The binding site on this target poses a mixed chemical problem. Greasy and aromatic residues (Phe46, Trp87, Leu89, Val96, Tyr108, Leu110, Leu113) lie among acidic ones (Glu39, Glu80, Glu111, Asp112, Asp116). A binder must cover the first group with nonpolar side chains while giving the second group partners of suitable charge or polarity.

The target was ribosomal silencing factor RsfS from a Bacteroidota bacterium, a protein that keeps the two ribosomal subunits from joining. The structures and binding effects described here are plausible, but they were computed, not measured.

Target sequence: MTGNKSEVILTDKLVKAVIEGIQEKKGKNITILDLRCIENSIAEYFVICEGDSNIHVDAVAESVEEVVRKNAGEKPLHVEGRENAEWILLDYLDVVVHVFQSATRHYYNLEDLWADADRADIENLF

The binder was a 63-residue miniprotein with three helices.

Starting binder sequence: MTKEQYDELMELVEELEALGDNSILVRSIKPPIIENYGKENEPAERLYKPIKRILKYYLKKKQ

Predicted starting complex, target first:
């Protein structure tokens, strides 16, 4: 966990639990988009990361669910994409978690769409 | 974003809504479409193409 200029973002309990869940299964290239400054934004944060395969993506998403349940007491309102695990979306209302296979992440490029959001990148632990 | 791009994207959004889509991501991309109509200071690669890709992804899921 870097704790740099993004420390305010990283103190959110739900965001912190999401990051921990991703890191537990070695999800990589974690980016947090702080959407609170974006007019008419519905969610407060997008947390975006990637895995190496559909099996890895699925494992990361499962770990996020477990850690968030344990450490923040939350369950997702909606889960998408679990069947083929190219892109799993976990909707926690205020926080939306995106777990992609790397090629799929680059294809959809959500970061560019919300380039105006405040952004924090978490250094990989491995 | 040109009028033609806006109309195309909104038609896709309306099609998804008519099919009952309530996904957080589709709801999150609708305001950027509306806010960027008539603004040509953004490259098409940044807004139009990524939004179109996402909308088509969701439409495929409805078939």
């Amino acid at each position: 966990m870097t704790g740099n200029k993004s420390e305010v973002i990283l103190t959110d309990k739900l965001v912190k639990a999401v990051i921990e869940g991703i890191q537990e299964k070695k999800g990589k290239n974690i980016t947090i988009l702080d959407l609170r400054c974006i007019e008419n934004s519905i969610a407060e944060y997008f947390v975006i990361c990637e895995g190496d395969s559909n099996i890895h993506v699925d494992a990361v998403a499962e770990s996020v669910e477990e850690v968030v349940r344990k450490n923040a007491g939350e369950k997702p309102l909606h889960v998408e994409g679990r069947e083929n695990a190219e892109w799993i979306l976990l909707d926690y209302l205020d926080v939306v978690v995106h777990v992609f296979q790397s090629a799929t992440r680059h294809y959809y490029n959500l970061e560019d769409l919300w380039a105006d959001a405040d952004r924090a990148d978490i250094e990989n632990l491995f | 974003m040109t009028k033609e791009q806006y109309d195309e994207l909104m038609e896709l959004v309306e099609e998804l809504e008519a099919l009952g889509d309530n996904s957080i991501l589709v709801r999150s991309i609708k305001p950027p479409i509306i806010e960027n109509y008539g603004k040509e200071n953004e490259p098409a690669e940044r807004l139009y193409k990524p939004i179109k890709r996402i909308l088509k992804y969701y439409l495929k899921k409805k078939q």

Its second and third helices formed the modelled interface. On helix 2, Ile24 and Leu25 covered the target's hydrophobic strands, and Ser28 and Ile29 met Trp114. On helix 3, Leu47 and Ile51 rested on Leu113, Ile54 and Tyr57 met Tyr108, and Lys61 formed a salt bridge with Glu80. In each round, substitutions were made in the best design so far, the incumbent.

## Round 1: positions 18 and 53

Serine in place of Ala18 was combined with glutamine in place of Arg53. The variant matched the incumbent in silico, so the starting design stayed. Residue 18, on helix 1, had no steady target contact before or after. On helix 3, Arg53 had hydrogen-bonded to the backbone of the target's Tyr107 and lain against Tyr107 and Tyr108. Gln53 kept both neighbors and a hydrogen bond to Tyr107, perhaps because its side chain is also polar.

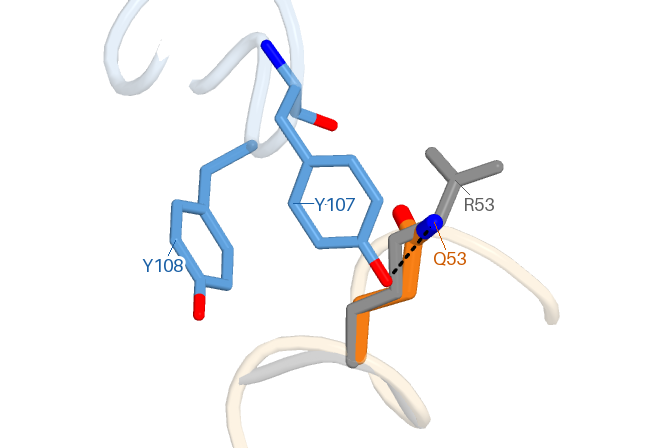
Glutamine in place of Arg53 near target residues Tyr107 and Tyr108, with the old side chain gray, the new one orange and the target's residues blue. Only one of the repeated predictions is pictured each time, with dashes for its possible hydrogen bonds; some don't hold up in repeat predictions, and the text doesn't count them.

## Round 2: positions 35 and 53

Lysine in place of Glu35 joined glutamine in place of Arg53, again in the starting design. This was a far poorer predicted binder, and the incumbent stayed. Glu35, on helix 2, had sat near the target's Glu39, a pairing of like charges, while hydrogen-bonding to Asn40. Lys35 had no steady contact at all. Gln53 still lay against both tyrosines but lost its hydrogen bond. On charge alone, lysine should have suited Glu39, so the contacts do not fully explain the size of the drop, and the round does not separate the two substitutions.

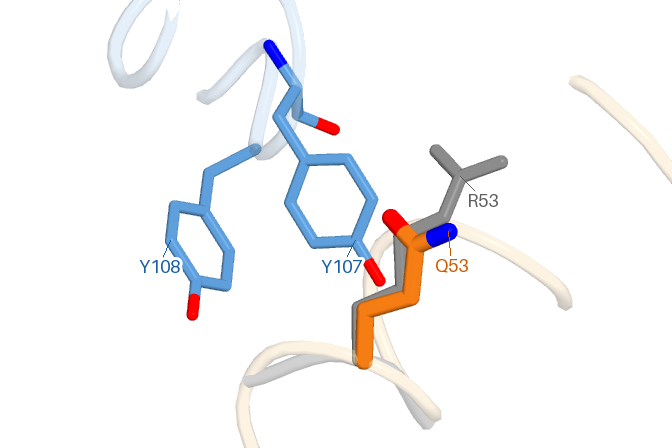
Glutamine in place of Arg53 in the second round's variant, near target residues Tyr107 and Tyr108.

## Round 3: position 25

Phenylalanine took the place of Leu25. The variant underperformed by a wide margin in silico, and the incumbent stayed. Leu25, on helix 2, had been surrounded by the target's Phe46, Trp87, His98 and Trp114. With Phe25, the model no longer settled on a trustworthy arrangement of the two proteins. Both side chains are hydrophobic, so size is the likelier problem: the bulkier ring may not have fitted where leucine did.

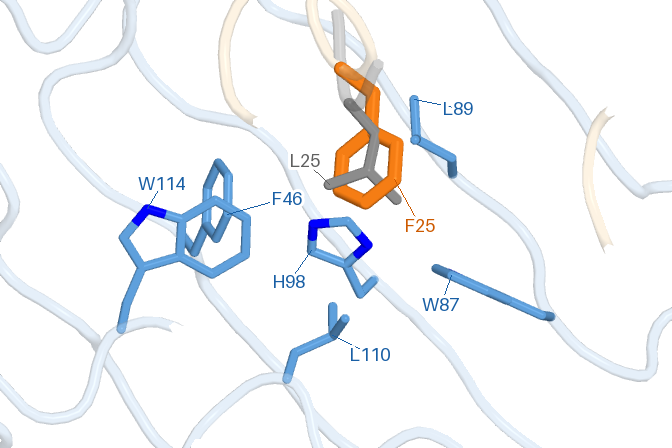
Phenylalanine in place of Leu25 near target residues Phe46, Trp87, Leu89, His98, Leu110 and Trp114.

## Round 4: positions 46 and 53

Tyrosine in place of Arg46 was paired with tryptophan in place of Arg53, both on helix 3. The pair was a far poorer predicted binder than the incumbent, which stayed. Arg46 had lain against the target's Asp112 and hydrogen-bonded to its backbone, and Arg53 had held Tyr107 and Tyr108. The variant gave no reliable complex. Removing the positive charge beside Asp112 may have contributed, but the two substitutions were never separated.

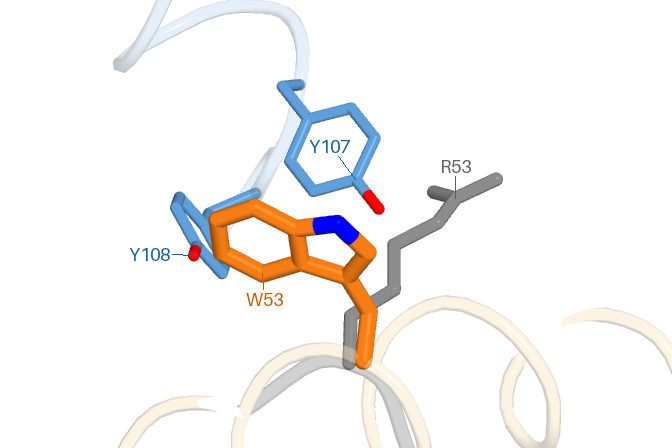
Tryptophan in place of Arg53, laid onto the earlier design's pose, near target residues Tyr107 and Tyr108.

## Round 5: positions 47 and 51

Tryptophan in place of Leu47 came with phenylalanine in place of Ile51. The result was a poorer predicted binder, and the incumbent stayed. Both original residues, on helix 3, had rested on the target's Leu113. Phe51 still did, but Trp47 made only marginal contact. Tryptophan's bulk may have suited this spot badly, though the pair was tested only together.

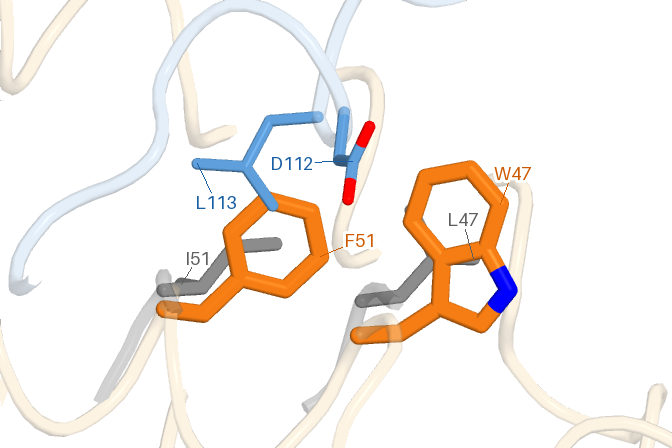
Tryptophan in place of Leu47 and phenylalanine in place of Ile51 near target residues Asp112 and Leu113.

## Round 6: position 47

Phenylalanine alone replaced Leu47. It outperformed the starting design in silico and became the new incumbent. Phe47 covered Leu113 just as leucine had, and elsewhere the binder's Ser23 gained a hydrogen bond to the target's Glu80. The larger nonpolar surface may have helped against Leu113, although the contact list shows no new neighbor for residue 47 itself.

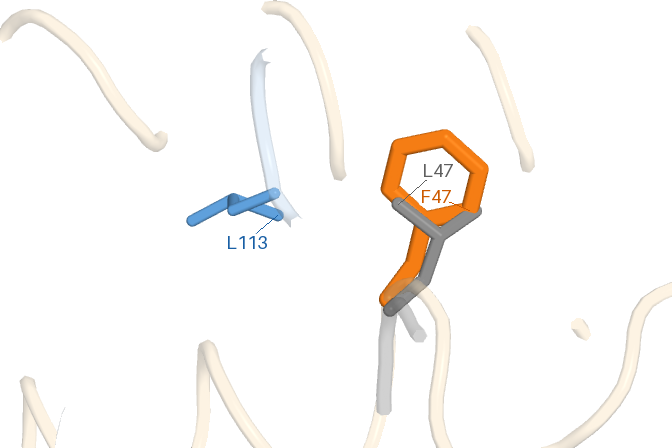
Phenylalanine in place of Leu47 near target residue Leu113.

## Round 7: position 51

With Phe47 now in place, methionine was substituted for Ile51. This was a poorer predicted binder, so the Phe47 design remained the incumbent. Met51 still lay against Leu113, while Arg46 now touched Asp112 and Pro50 touched Leu113. Against those gains, Ser23 lost its hydrogen bond to Glu80. The contacts point both ways and do not settle why the prediction fell.

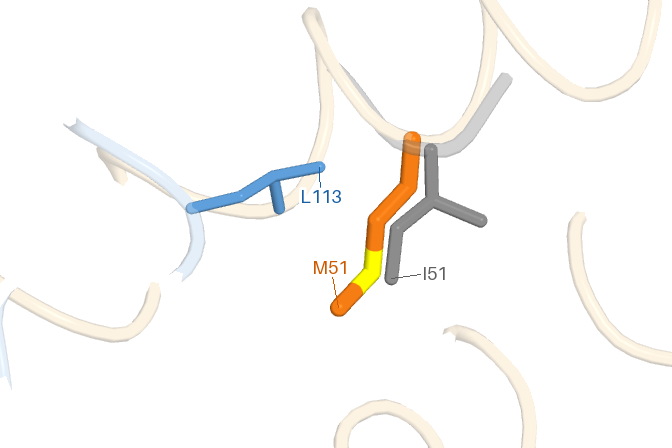
Methionine in place of Ile51 near target residue Leu113.

## Round 8: positions 47 and 51

Methionine replaced both Phe47 and Ile51. The double variant outperformed the incumbent in silico and took its place. Both methionines rested on Leu113. Around them, Leu25 reached Leu89, Ile29 reached Leu113, and Arg46 lay against Asp112, though it gave up its hydrogen bond to that residue's backbone. Hydrogen bonds from Ser23 to Glu80 and from Glu35 to Asn40 were also lost. Round 7 had shown that Met51 beside Phe47 was not enough, so the gain depended on the new residue 47, at least in this pairing. Two flexible nonpolar side chains may have adjusted to Leu113 together.

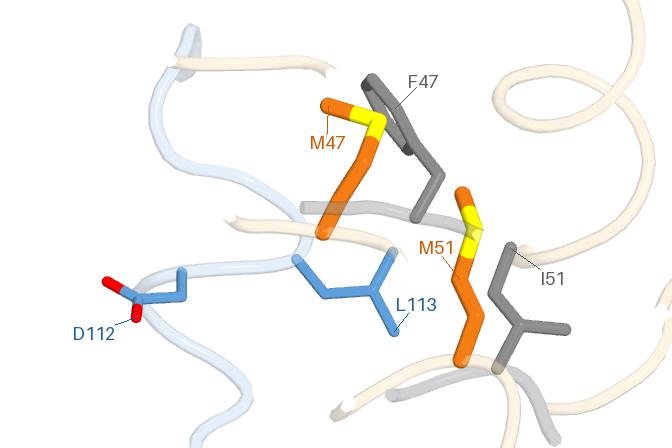
Methionine in place of Phe47 and of Ile51 near target residues Asp112 and Leu113.

## Round 9: positions 23 and 27

Asparagine in place of Ser23 accompanied isoleucine in place of Arg27. The variant was a far poorer predicted binder, and the double-methionine design stayed. Ser23, in the loop before helix 2, had been only at the edge of contact with Glu80. Arg27, on helix 2, had lain against the target's Ile42. No dependable complex emerged. A nonpolar isoleucine might have been expected to suit Ile42, so the earlier contacts do not explain the fall.

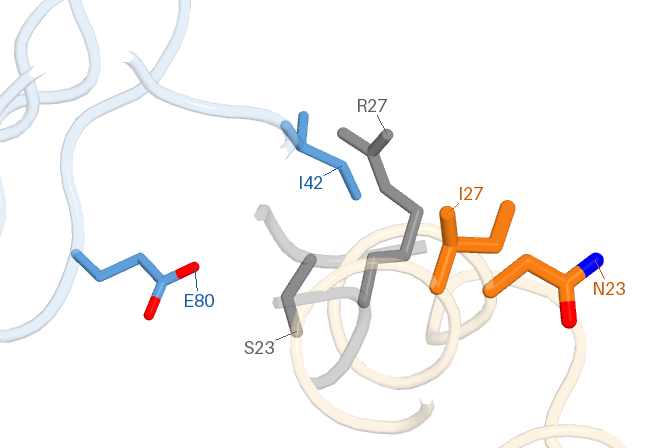
Asparagine in place of Ser23 and isoleucine in place of Arg27, laid onto the earlier design's pose, near target residues Ile42 and Glu80.

## Round 10: positions 43 and 50

Alanine in place of Pro43 was joined by tyrosine in place of Pro50, both on helix 3. In silico the pair underperformed heavily, leaving the incumbent unchanged. Pro43 had only grazed the target's Asp116, whereas Pro50 had lain against Asp112 and Leu113. The variant's placement on the target could not be trusted. Tyrosine is much larger than proline and may have crowded this close-set region, but alanine's share is unknown.

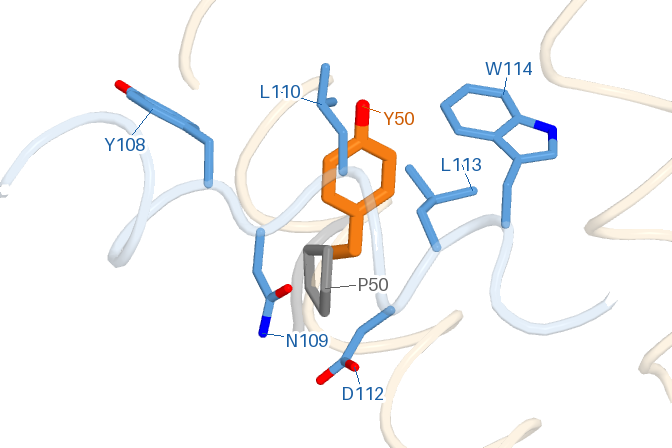
Tyrosine in place of Pro50, laid onto the earlier design's pose, near target residues Tyr108, Asn109, Leu110, Asp112, Leu113 and Trp114.

## Round 11: position 54

Tyrosine replaced Ile54. It made a far poorer predicted binder, and the incumbent stayed. Ile54, on helix 3, had been enclosed by the target's Trp87, Tyr108 and Leu110. With Tyr54, the model lost its confident placement. The likely reason is that tyrosine brought a larger ring and a polar hydroxyl into a mostly nonpolar setting.

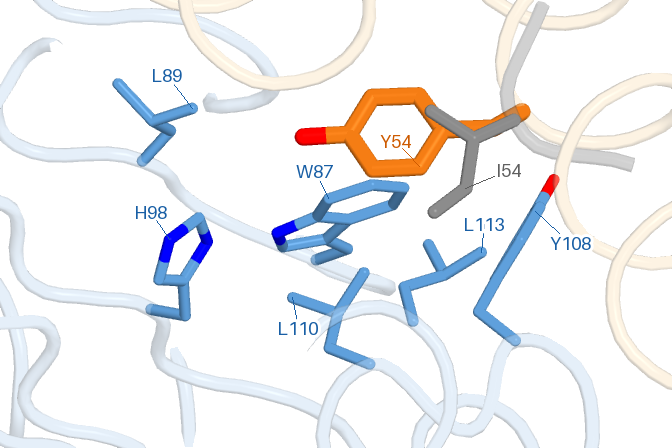
Tyrosine in place of Ile54 near target residues Trp87, Leu89, His98, Tyr108, Leu110 and Leu113.

## Round 12: positions 28 and 58

Histidine in place of Ser28 was combined with proline in place of Tyr58. This too was a far poorer predicted binder, and the incumbent held. Ser28, on helix 2, had touched Trp114. Tyr58, on helix 3, had both lain against Glu80 and hydrogen-bonded to it. No convincing complex was predicted. Proline tends to disrupt a helix and could not replace tyrosine's hydrogen bond, which may account for much of the loss, though histidine was not tested separately.

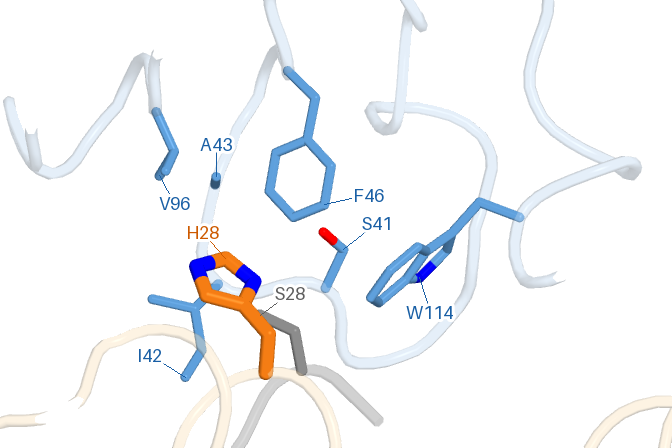
Histidine in place of Ser28 near target residues Ser41, Ile42, Ala43, Phe46, Val96 and Trp114.

## Round 13: positions 51 and 58

Isoleucine returned in place of Met51, and phenylalanine replaced Tyr58. The variant underperformed by a large margin in silico, so the incumbent stayed. Met51 had rested on Leu113, and Tyr58 had hydrogen-bonded to Glu80. The model again found no arrangement worth trusting. Phenylalanine lacks tyrosine's hydroxyl, so losing the polar link to Glu80 is a plausible cause, but the change at residue 51 may also have mattered.

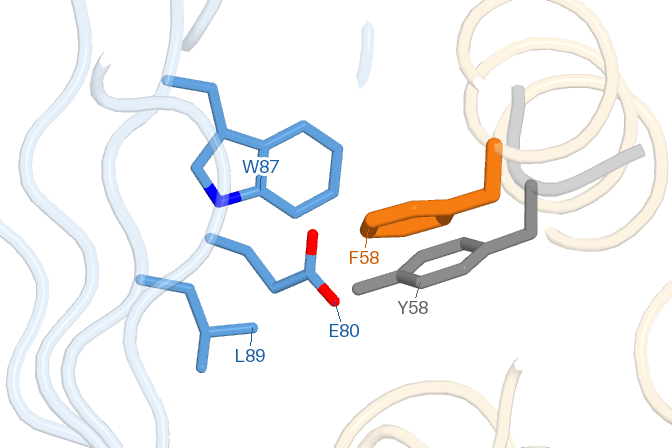
Phenylalanine in place of Tyr58 near target residues Glu80, Trp87 and Leu89.

## Round 14: positions 24 and 53

Proline in place of Ile24 was introduced with lysine in place of Arg53. The outcome was a far poorer predicted binder, and the incumbent remained. Ile24, on helix 2, had nestled among Ile42, Leu89, Asp91 and Val96. In the variant the whole binder sat differently: Pro24 met Glu80, Gly81, Trp87 and Leu89, while Lys53 left the tyrosines for Leu113 and hydrogen-bonded to its backbone. Proline's poor fit within a helix may have helped to shift the pose, but the pair cannot be untangled.

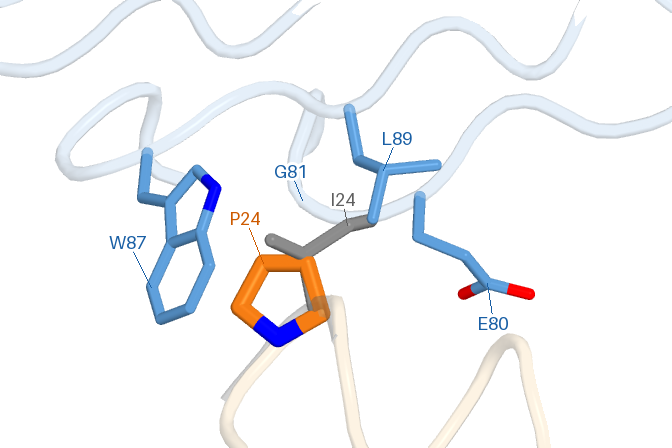
Proline in place of Ile24, with the old binder laid onto the new pose, near target residues Glu80, Gly81, Trp87 and Leu89.

## Round 15: positions 18 and 54

Serine in place of Ala18 came together with valine in place of Ile54. The double variant was a better predicted binder and became the incumbent. Ser18 again had no steady target contact. Val54 kept Trp87 and Tyr108 but exchanged Leu110 for Leu113. A smaller nonpolar side chain may have fitted well here, yet the credit cannot be assigned, because neither substitution was tried alone.

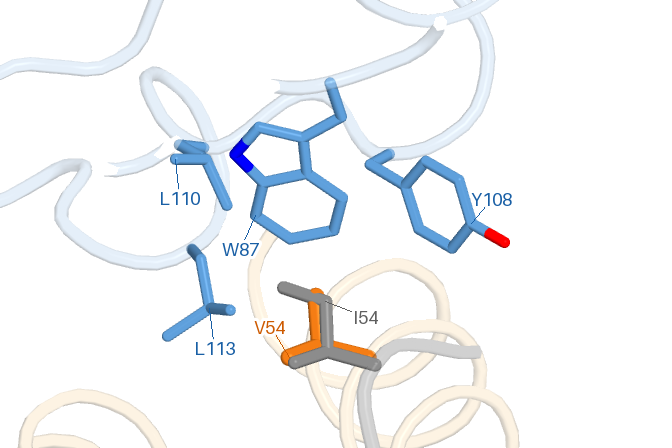
Valine in place of Ile54 near target residues Trp87, Tyr108, Leu110 and Leu113.

## Round 16: position 27

Lysine replaced Arg27. It performed about as well as the incumbent in silico, so the round 15 design was kept. Residue 27 lay against Ile42 both before and after. Both side chains are long and positively charged, which probably explains why the exchange made so little difference.

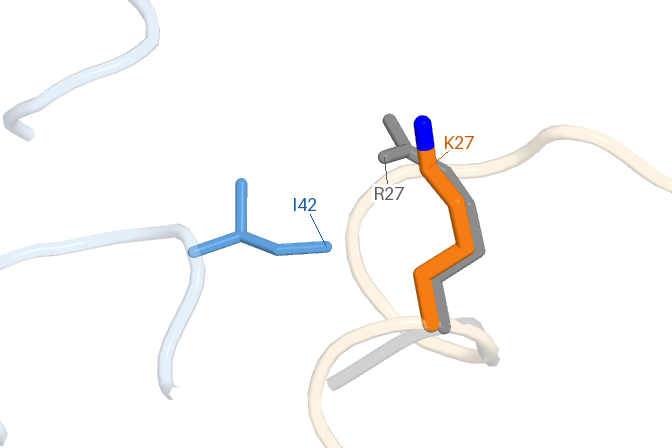
Lysine in place of Arg27 near target residue Ile42.

## The final design

The overall best was the round 15 design, which carried Ser18, Met47, Met51 and Val54. It was a far better predicted binder than the starting design, and its modelled interface was confident.

Final binder sequence: MTKEQYDELMELVEELESLGDNSILVRSIKPPIIENYGKENEPAERMYKPMKRVLKYYLKKKQ

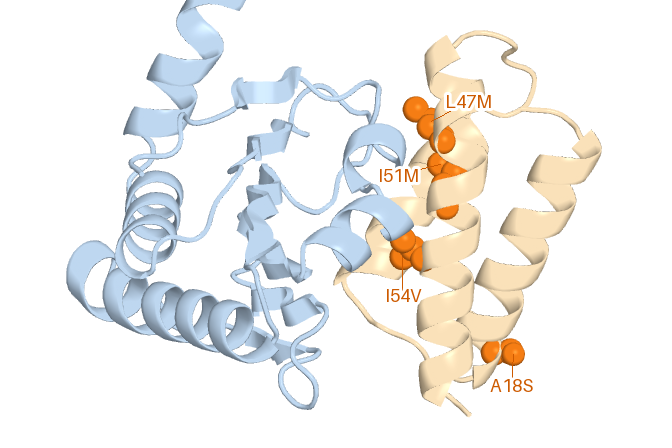
The whole final complex, with the target pale blue, the binder pale orange and the side chains that differ from the start shown as orange spheres.

## What this target wants from a binder

The predictions favored a nonpolar core from two binder helices. On helix 2, Ile24 and Leu25 covered the hydrophobic strands, and phenylalanine at 25 was heavily disfavored. On helix 3, residues 47, 51 and 54 needed nonpolar side chains of suitable size. Methionine worked at 47 and 51 together, but not at 51 beside Phe47. At 54, isoleucine and valine were both accepted, whereas tyrosine was not.

Around that core, polar and charged partners mattered. Tyr58 and Lys61 both engaged Glu80, and both variants that removed Tyr58 fell sharply, though each carried a second substitution. Arg46 ended in a salt bridge with Asp112, which makes a positive charge there look sensible. Residue 53 served Tyr107 best as a polar side chain: arginine did so throughout, and glutamine was tolerated in one pairing. At 27, arginine and lysine were interchangeable.

The predictions advise against large aromatic side chains at 25 and 54, and more tentatively at 50, where tyrosine was tested only alongside another change. They also give reason to avoid proline at 24 and 58, within the helices, with the same reservation.